Side-chain changes in a minibinder against a cyanobacterial anti-sigma factor antagonist

The starting design is a 72-residue minibinder that rests all three of its helices against a largely helical surface of the target, an anti-sigma factor antagonist from Cyanophyceae. All structures and binding outcomes here are computed, and none has been tested by experiment.

Target sequence: MFKVFQPNQFVTEVNAFEIREWVQDSISKGANHLLIDFQDVTFINSSGLGALAIALKMVRDAGCRLAICSLSAQARMTLEIAGMDRAFEIYACSDEFKRNTLEVQAQGV

Starting design: MSRIERAAERFVDSFGGFDSEEDREFLKRFMIRVLRRLIRFLDDDDDDDDDDDKLRFIALNFTDLLIPLLNA

Predicted complex (target, then binder):
């Protein structure tokens, strides 16, 4: 089962708690593939990166998978400067993530 | 304690909301790595034309981390 979260406009301290709650709720409902879709996100800062780092740790601790997709140029550069571009599974869009997830399920059920 | 470590500690204190000390320490170590990368980025031989734009980008997007560093 997979779950998608789509932040609106920003990924900063303002919605860091919402991201953590979404991760906890998704895991509690039995999701094992989580995606954060950045298609509407125009700005991410250090606090947003912190929220994503904590989310990644929570997901890994639960034995689940977290990916991100649809990064703007600003978000991509922020991740690259922070050295996070290799820490996350990054997809161009949600359809690419879903295709990869179906391939993983077919190989490792 | 180094200036980078003090800045990361202040950032993590204001970030708040941790379920465990382990999560808090994880974020602190993560932010130390980010600070070191920012300093290296700012400290390289960067006389090219893009330097002012890169500095503005860092100032705008990493403000939450830079303010504790300046005060550390």
């Amino acid at each position: 089962m997979f779950k998608v979260f789509q932040p609106n406009q920003f990924v900063t301290e303002v919605n860091a708690f919402e991201i953590r709650e979404w991760v906890q709720d998704s895991i509690s409902k039995g999701a094992n593939h989580l995606l954060i879709d950045f298609q509407d996100v125009t700005f991410i800062n250090s606090s947003g990166l912190g929220a994503l780092a904590i989310a990644l740790k929570m997901v890994r601790d639960a034995g689940c998978r977290l990916a991100i997709c649809s990064l703007s140029a600003q978000a991509r550069m922020t991740l690259e400067i922070a050295g996070m571009d290799r820490a996350f599974e990054i997809y161009a869009c949600s359809d690419e993530f879903k295709r990869n997830t179906l391939e993983v399920q077919a190989q490792g059920v | 304690m180094s200036r980078i470590e003090r800045a990361a500690e202040r950032f993590v204190d204001s970030f708040g909301g941790f379920d465990s000390e382990e999560d808090r320490e994880f974020l602190k170590r993560f932010m130390i790595r980010v600070l070191r990368r920012l300093i290296r980025f700012l400290d390289d031989d960067d006389d090219d034309d893009d330097d002012d734009d890169k500095l503005r980008f860092i100032a705008l997007n990493f403000t939450d981390l830079l303010i504790p560093l300046l005060n550390a």

The binder's first helix lays Phe11 and Phe15 over target Ser46, Ser47, Gly50 and Ala51. The second covers a nonpolar patch including target Ala53, Ile54 and Met84, and forms salt bridges to target Lys57. The third sets Phe57 and Phe62 against target Thr78 and Ile81. Each design is compared with the baseline, the best design so far.

The first design combines M31Q and D64E. Binder Met31 grazes target Ser46 and Gly50, while Asp64 hydrogen-bonds to target Asn45 and Ser47 near the like-charged Glu13. The pair seems to hurt predicted binding badly and is dropped. Gln31 keeps the glancing contacts, and Glu64 loses the Ser47 bond while staying near Glu13. Either change could be responsible.

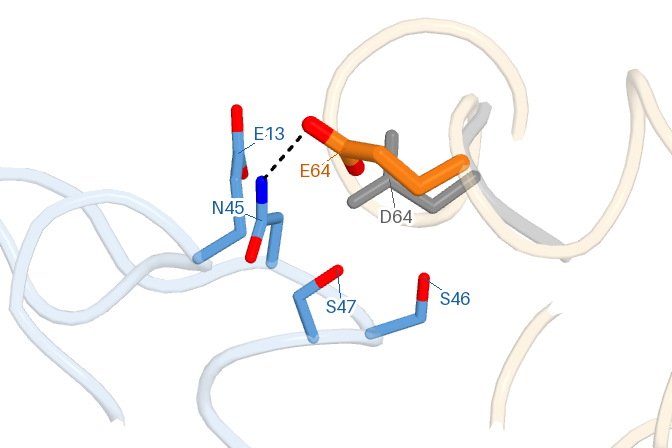
D64E, with the old side chain in gray, the new one in orange, and target Glu13, Asn45, Ser46 and Ser47 in blue. In every panel, a dashed line is a polar contact in that particular model; only those that persist from model to model count as bonds in the text.

N61S alters a third-helix asparagine that packs against and hydrogen-bonds to target Gln74, and shares a backbone hydrogen bond with Ser46. Following this change, the binder is predicted to bind more strongly, and N61S enters the baseline. Ser61 keeps both bonds without the packing, so a shorter polar side chain may fit more comfortably.

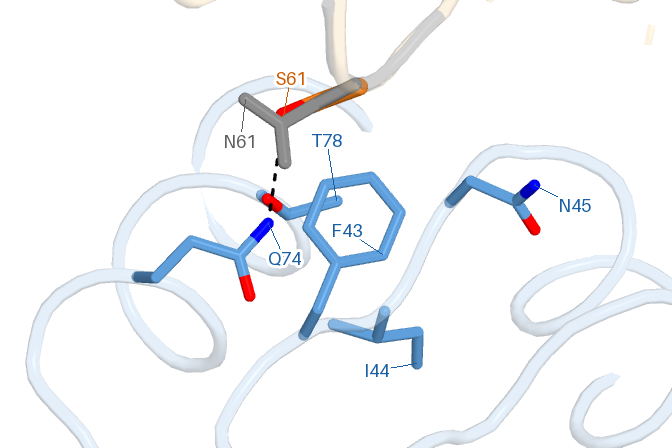
N61S with target Phe43, Ile44, Asn45, Gln74 and Thr78.

D64P replaces the aspartate that, in this baseline, bonds to target Ser47 and lies near Glu13. It is predicted to benefit binding and is carried forward. Pro64 packs against target Asn45 and Ser47; elsewhere, binder Phe15 gains contact with target Ala16, and binder Asp19 loses its bond to target Gln24. Trading charge repulsion for a compact ring plausibly explains the gain.

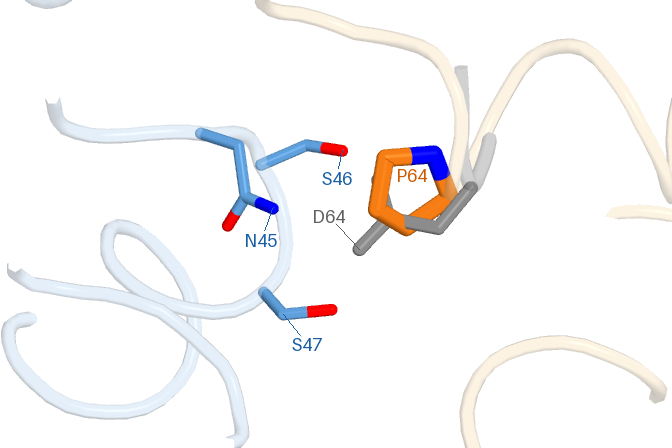
D64P with target Asn45, Ser46 and Ser47.

The next design pairs F15Y with D49G. Binder Phe15 covers target Ala16, Gly50 and Ala51, whereas Asp49, in the third helix, has no lasting target contact. The pair is likely neutral for modelled binding, and neither is kept. Tyr15 exchanges its packing for a hydrogen bond to the Ala51 backbone, binder Phe26 reaches target Ile54, and Gly49 stays out of the interface.

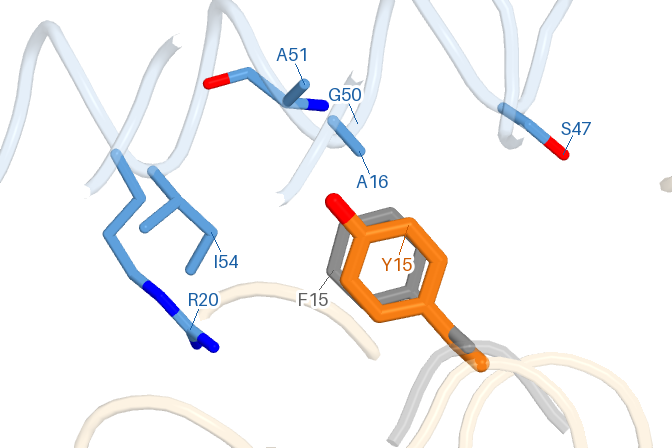
F15Y with target residues including Ala16, Gly50 and Ala51.

S61G removes the binder hydroxyl that bonds to target Gln74. In this variant the computed hold on the target is weaker, so Ser61 stays. Gly61 retains only the backbone bond to Ser46. Binder Phe57 also loses target Thr78 and Ile81, and Pro64 loses Ser47. The missing bond and glycine's flexibility may together loosen the third helix.

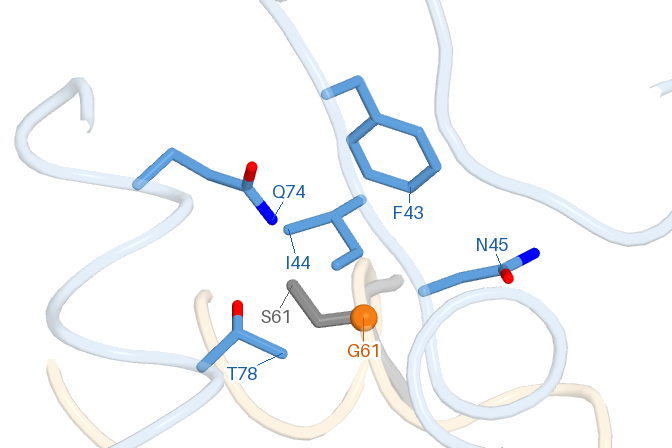
S61G with target residues including Asn45, Gln74 and Thr78.

L27E puts an acid in place of the second-helix leucine lying against target Gly50 and Ile54. It seems to hurt predicted binding severely and is discarded. Glu27 bonds instead to target Asn45 and Ser46, and binder Leu65 loses a backbone bond to Ser46. The binder appears to shift, probably because burying a charge on a nonpolar patch is costly.

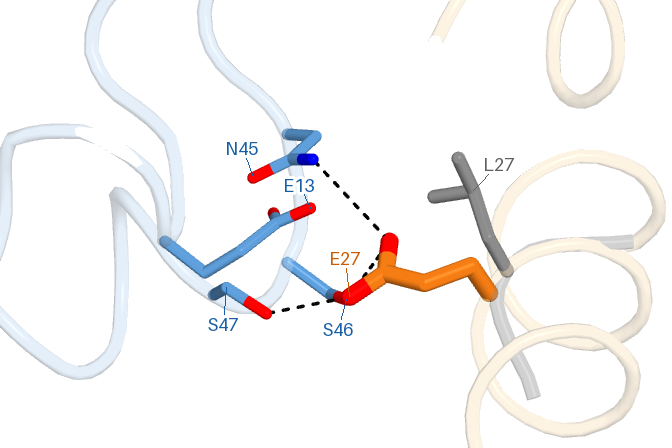
L27E, with the old binder overlaid on the new pose, beside target Glu13, Asn45, Ser46 and Ser47.

D51N neutralizes a third-helix aspartate with no stable target contact. The binder is expected to bind about as strongly as before, and the baseline stands. Asn51 is equally uninvolved, suggesting that this charge matters little.

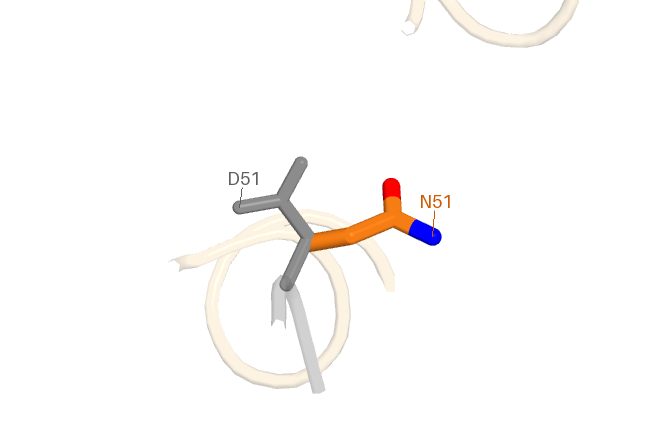
D51N, with no target residue near enough to draw.

V34I enlarges a second-helix valine resting on target Ala82. The change is predicted to be neutral for binding and is not kept. Ile34 meets the same residue, so its extra carbon apparently adds little.

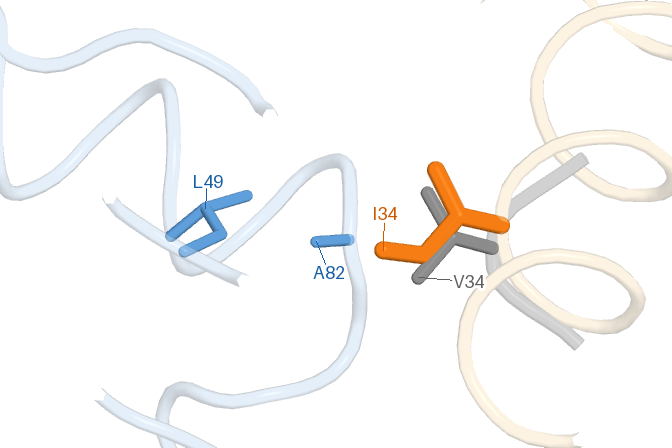
V34I with target Leu49 and Ala82.

M31Y places an aromatic ring where the second-helix methionine brushes target Ser46, Leu49 and Gly50. Relative to the baseline, it is likely very detrimental to modelled binding, and Met31 stays. Tyr31 presses on Ser46 and Gly50 and bonds to their backbones. Although other contacts form nearby, binder Phe15 loses target Ala16 and Gly50, and Pro64 loses Asn45. The ring may act as a wedge, disturbing more than its hydrogen bonds repay.

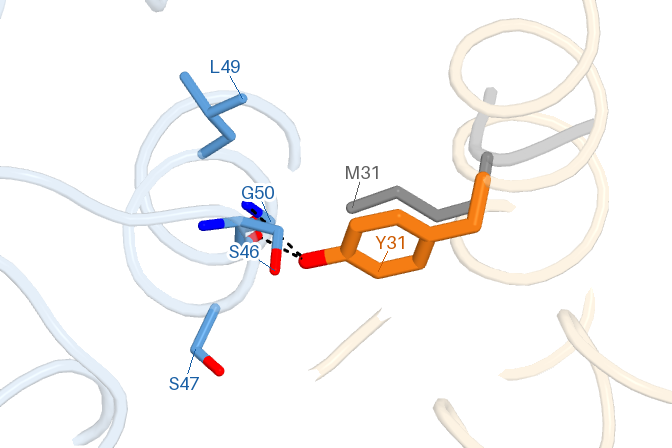
M31Y with target Ser46, Ser47, Leu49 and Gly50.

F15Y is next made alone, on the ring covering target Ala16, Gly50 and Ala51. The binder's predicted hold is essentially unchanged, and Phe15 remains. Tyr15 packs against target Ser47 and bonds to the Ala51 backbone, which seems to offset the lost packing.

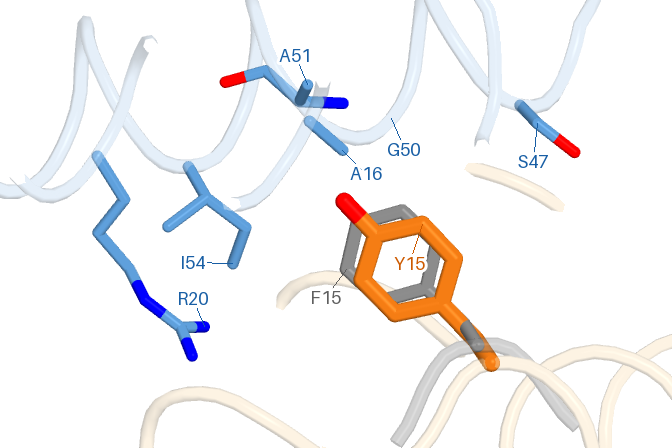
F15Y with target residues including Ala16, Ser47 and Ala51.

I4V shortens a first-helix isoleucine that makes no persistent contact with the target. It seems not to matter for predicted binding and is set aside. Val4 likewise lies outside the interface.

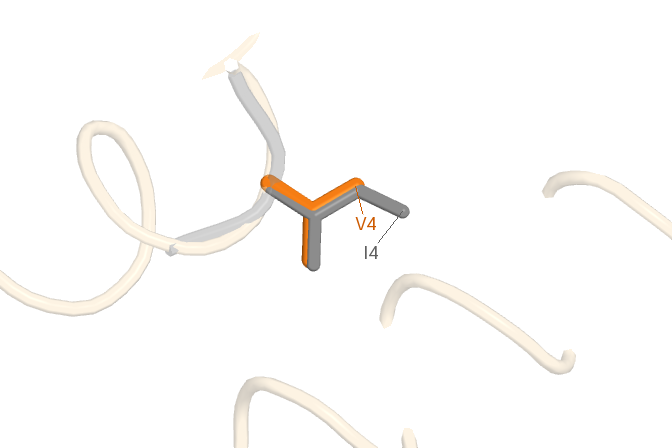
I4V, with no target residue within drawing range.

L60I moves the branch point of a third-helix leucine that skims target Phe43 and Asn45. Following this change, computed binding is about as strong as before, and Leu60 stays. Ile60 packs against Phe43 while binder Phe41 loses target Ile81, possibly an even trade.

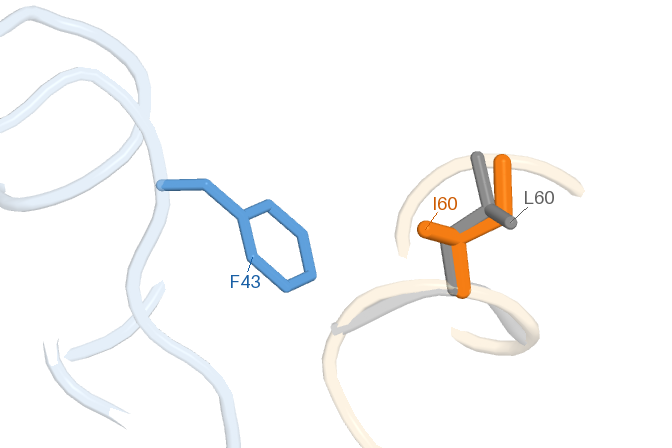
L60I with target Phe43.

F30V and D53A are made together. Binder Phe30, in the second helix, lies against target Ala53 and Met84, while binder Asp53, in the third, has no lasting target contact. The pair is predicted to benefit binding, and both join the baseline. Val30 only grazes the ring's former partners, and the new alanine stays out of the interface. The contacts do not explain the gain, and neither change can be credited alone.

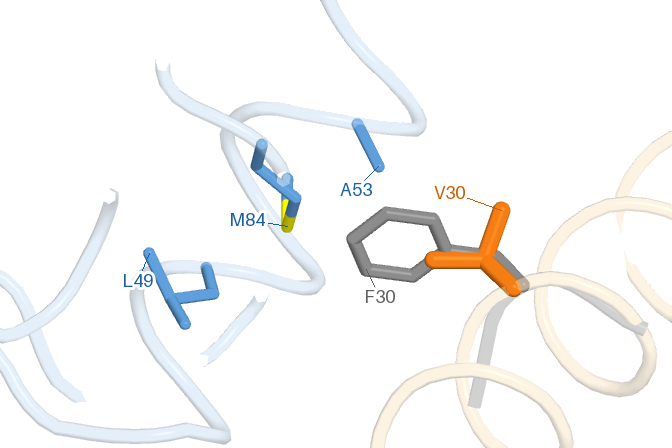
F30V with target Leu49, Ala53 and Met84.

Another design joins F15Y with R33D. Binder Phe15 still covers target Ala16, Gly50 and Ala51, and second-helix Arg33 has no regular target partner. The combination is likely neutral for modelled binding and is not adopted. Tyr15 keeps Gly50 and bonds to the Ala51 backbone, while Asp33 brushes target Ala82. Shifts elsewhere may cancel: binder Ile58 gains target Ile81, for example, while binder Arg37 loses its bond to target Glu80.

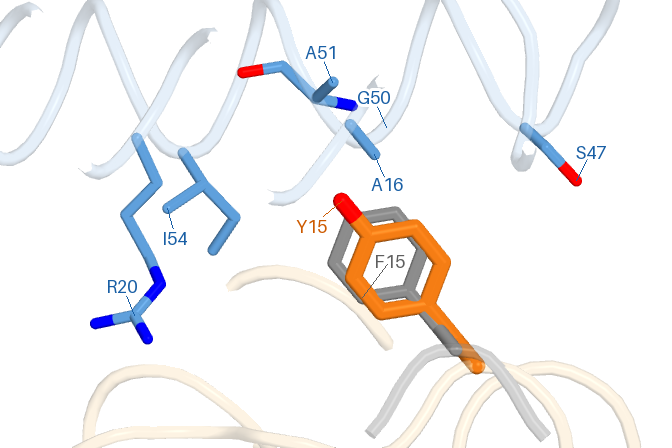
F15Y with target residues including Gly50, Ala51 and Ile54.

L60Q substitutes a polar amide for the binder leucine, which now packs against target Phe43. In this variant the computed hold is about the same, and the baseline stands. Gln60 only skims Phe43 and Asn45, suggesting that close packing here contributes little.

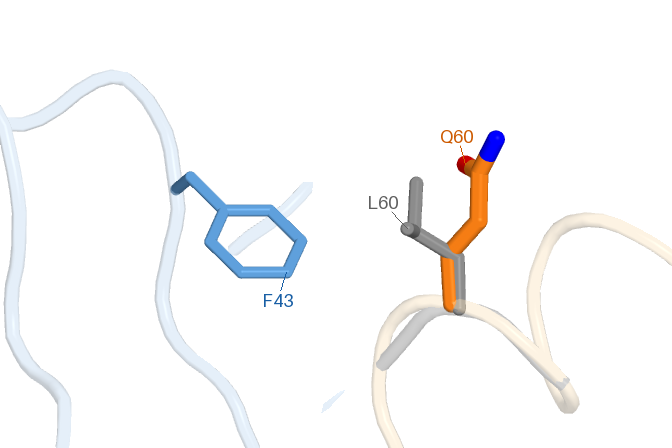
L60Q with target Phe43.

V34I is tried on the current baseline, where binder Val34 still rests on target Ala82. It seems not to matter for predicted binding and is left out. Ile34 again finds no new packing partner.

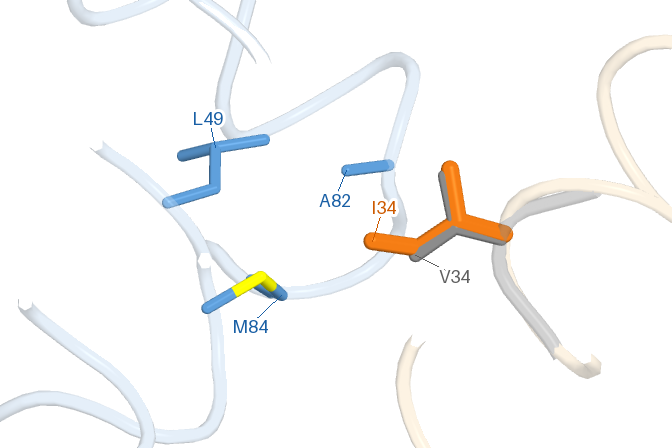
V34I with target Leu49, Ala82 and Met84.

The best design overall carries N61S, D64P, F30V and D53A. Its interface is modelled with confidence, and its predicted binding is far better than that of the starting design.

Final design: MSRIERAAERFVDSFGGFDSEEDREFLKRVMIRVLRRLIRFLDDDDDDDDDDAKLRFIALSFTPLLIPLLNA

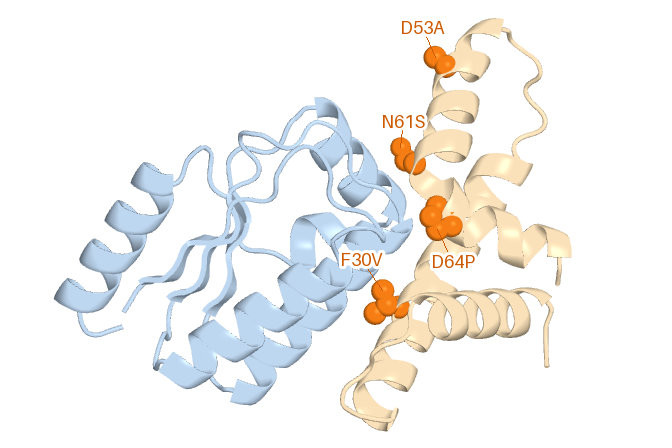
The final complex, with the target in pale blue, the binder in pale orange, and side chains that differ from the start as orange spheres.

For this target, the predictions favor a nonpolar core edged by polar contacts. Binder position 27 wants a hydrophobic side chain against target Gly50 and Ile54, and position 15 accepts phenylalanine or tyrosine. Binder Phe11, Phe26, Phe57 and Phe62 supply further packing, Glu22 and Asp23 pair with target Lys57, and Arg37 bonds to the target backbone, although none of these is varied. Near target Asn45 to Ser47, compact residues do best: serine at binder position 61, which keeps the bond to target Gln74, and proline at 64. Positions 34 and 60 tolerate the changes tried, and valine suffices at 30, at least alongside D53A. The predictions argue against an acid at 27, a bulky ring at 31, glycine at 61 and, probably, a negative charge at 64 beside target Glu13.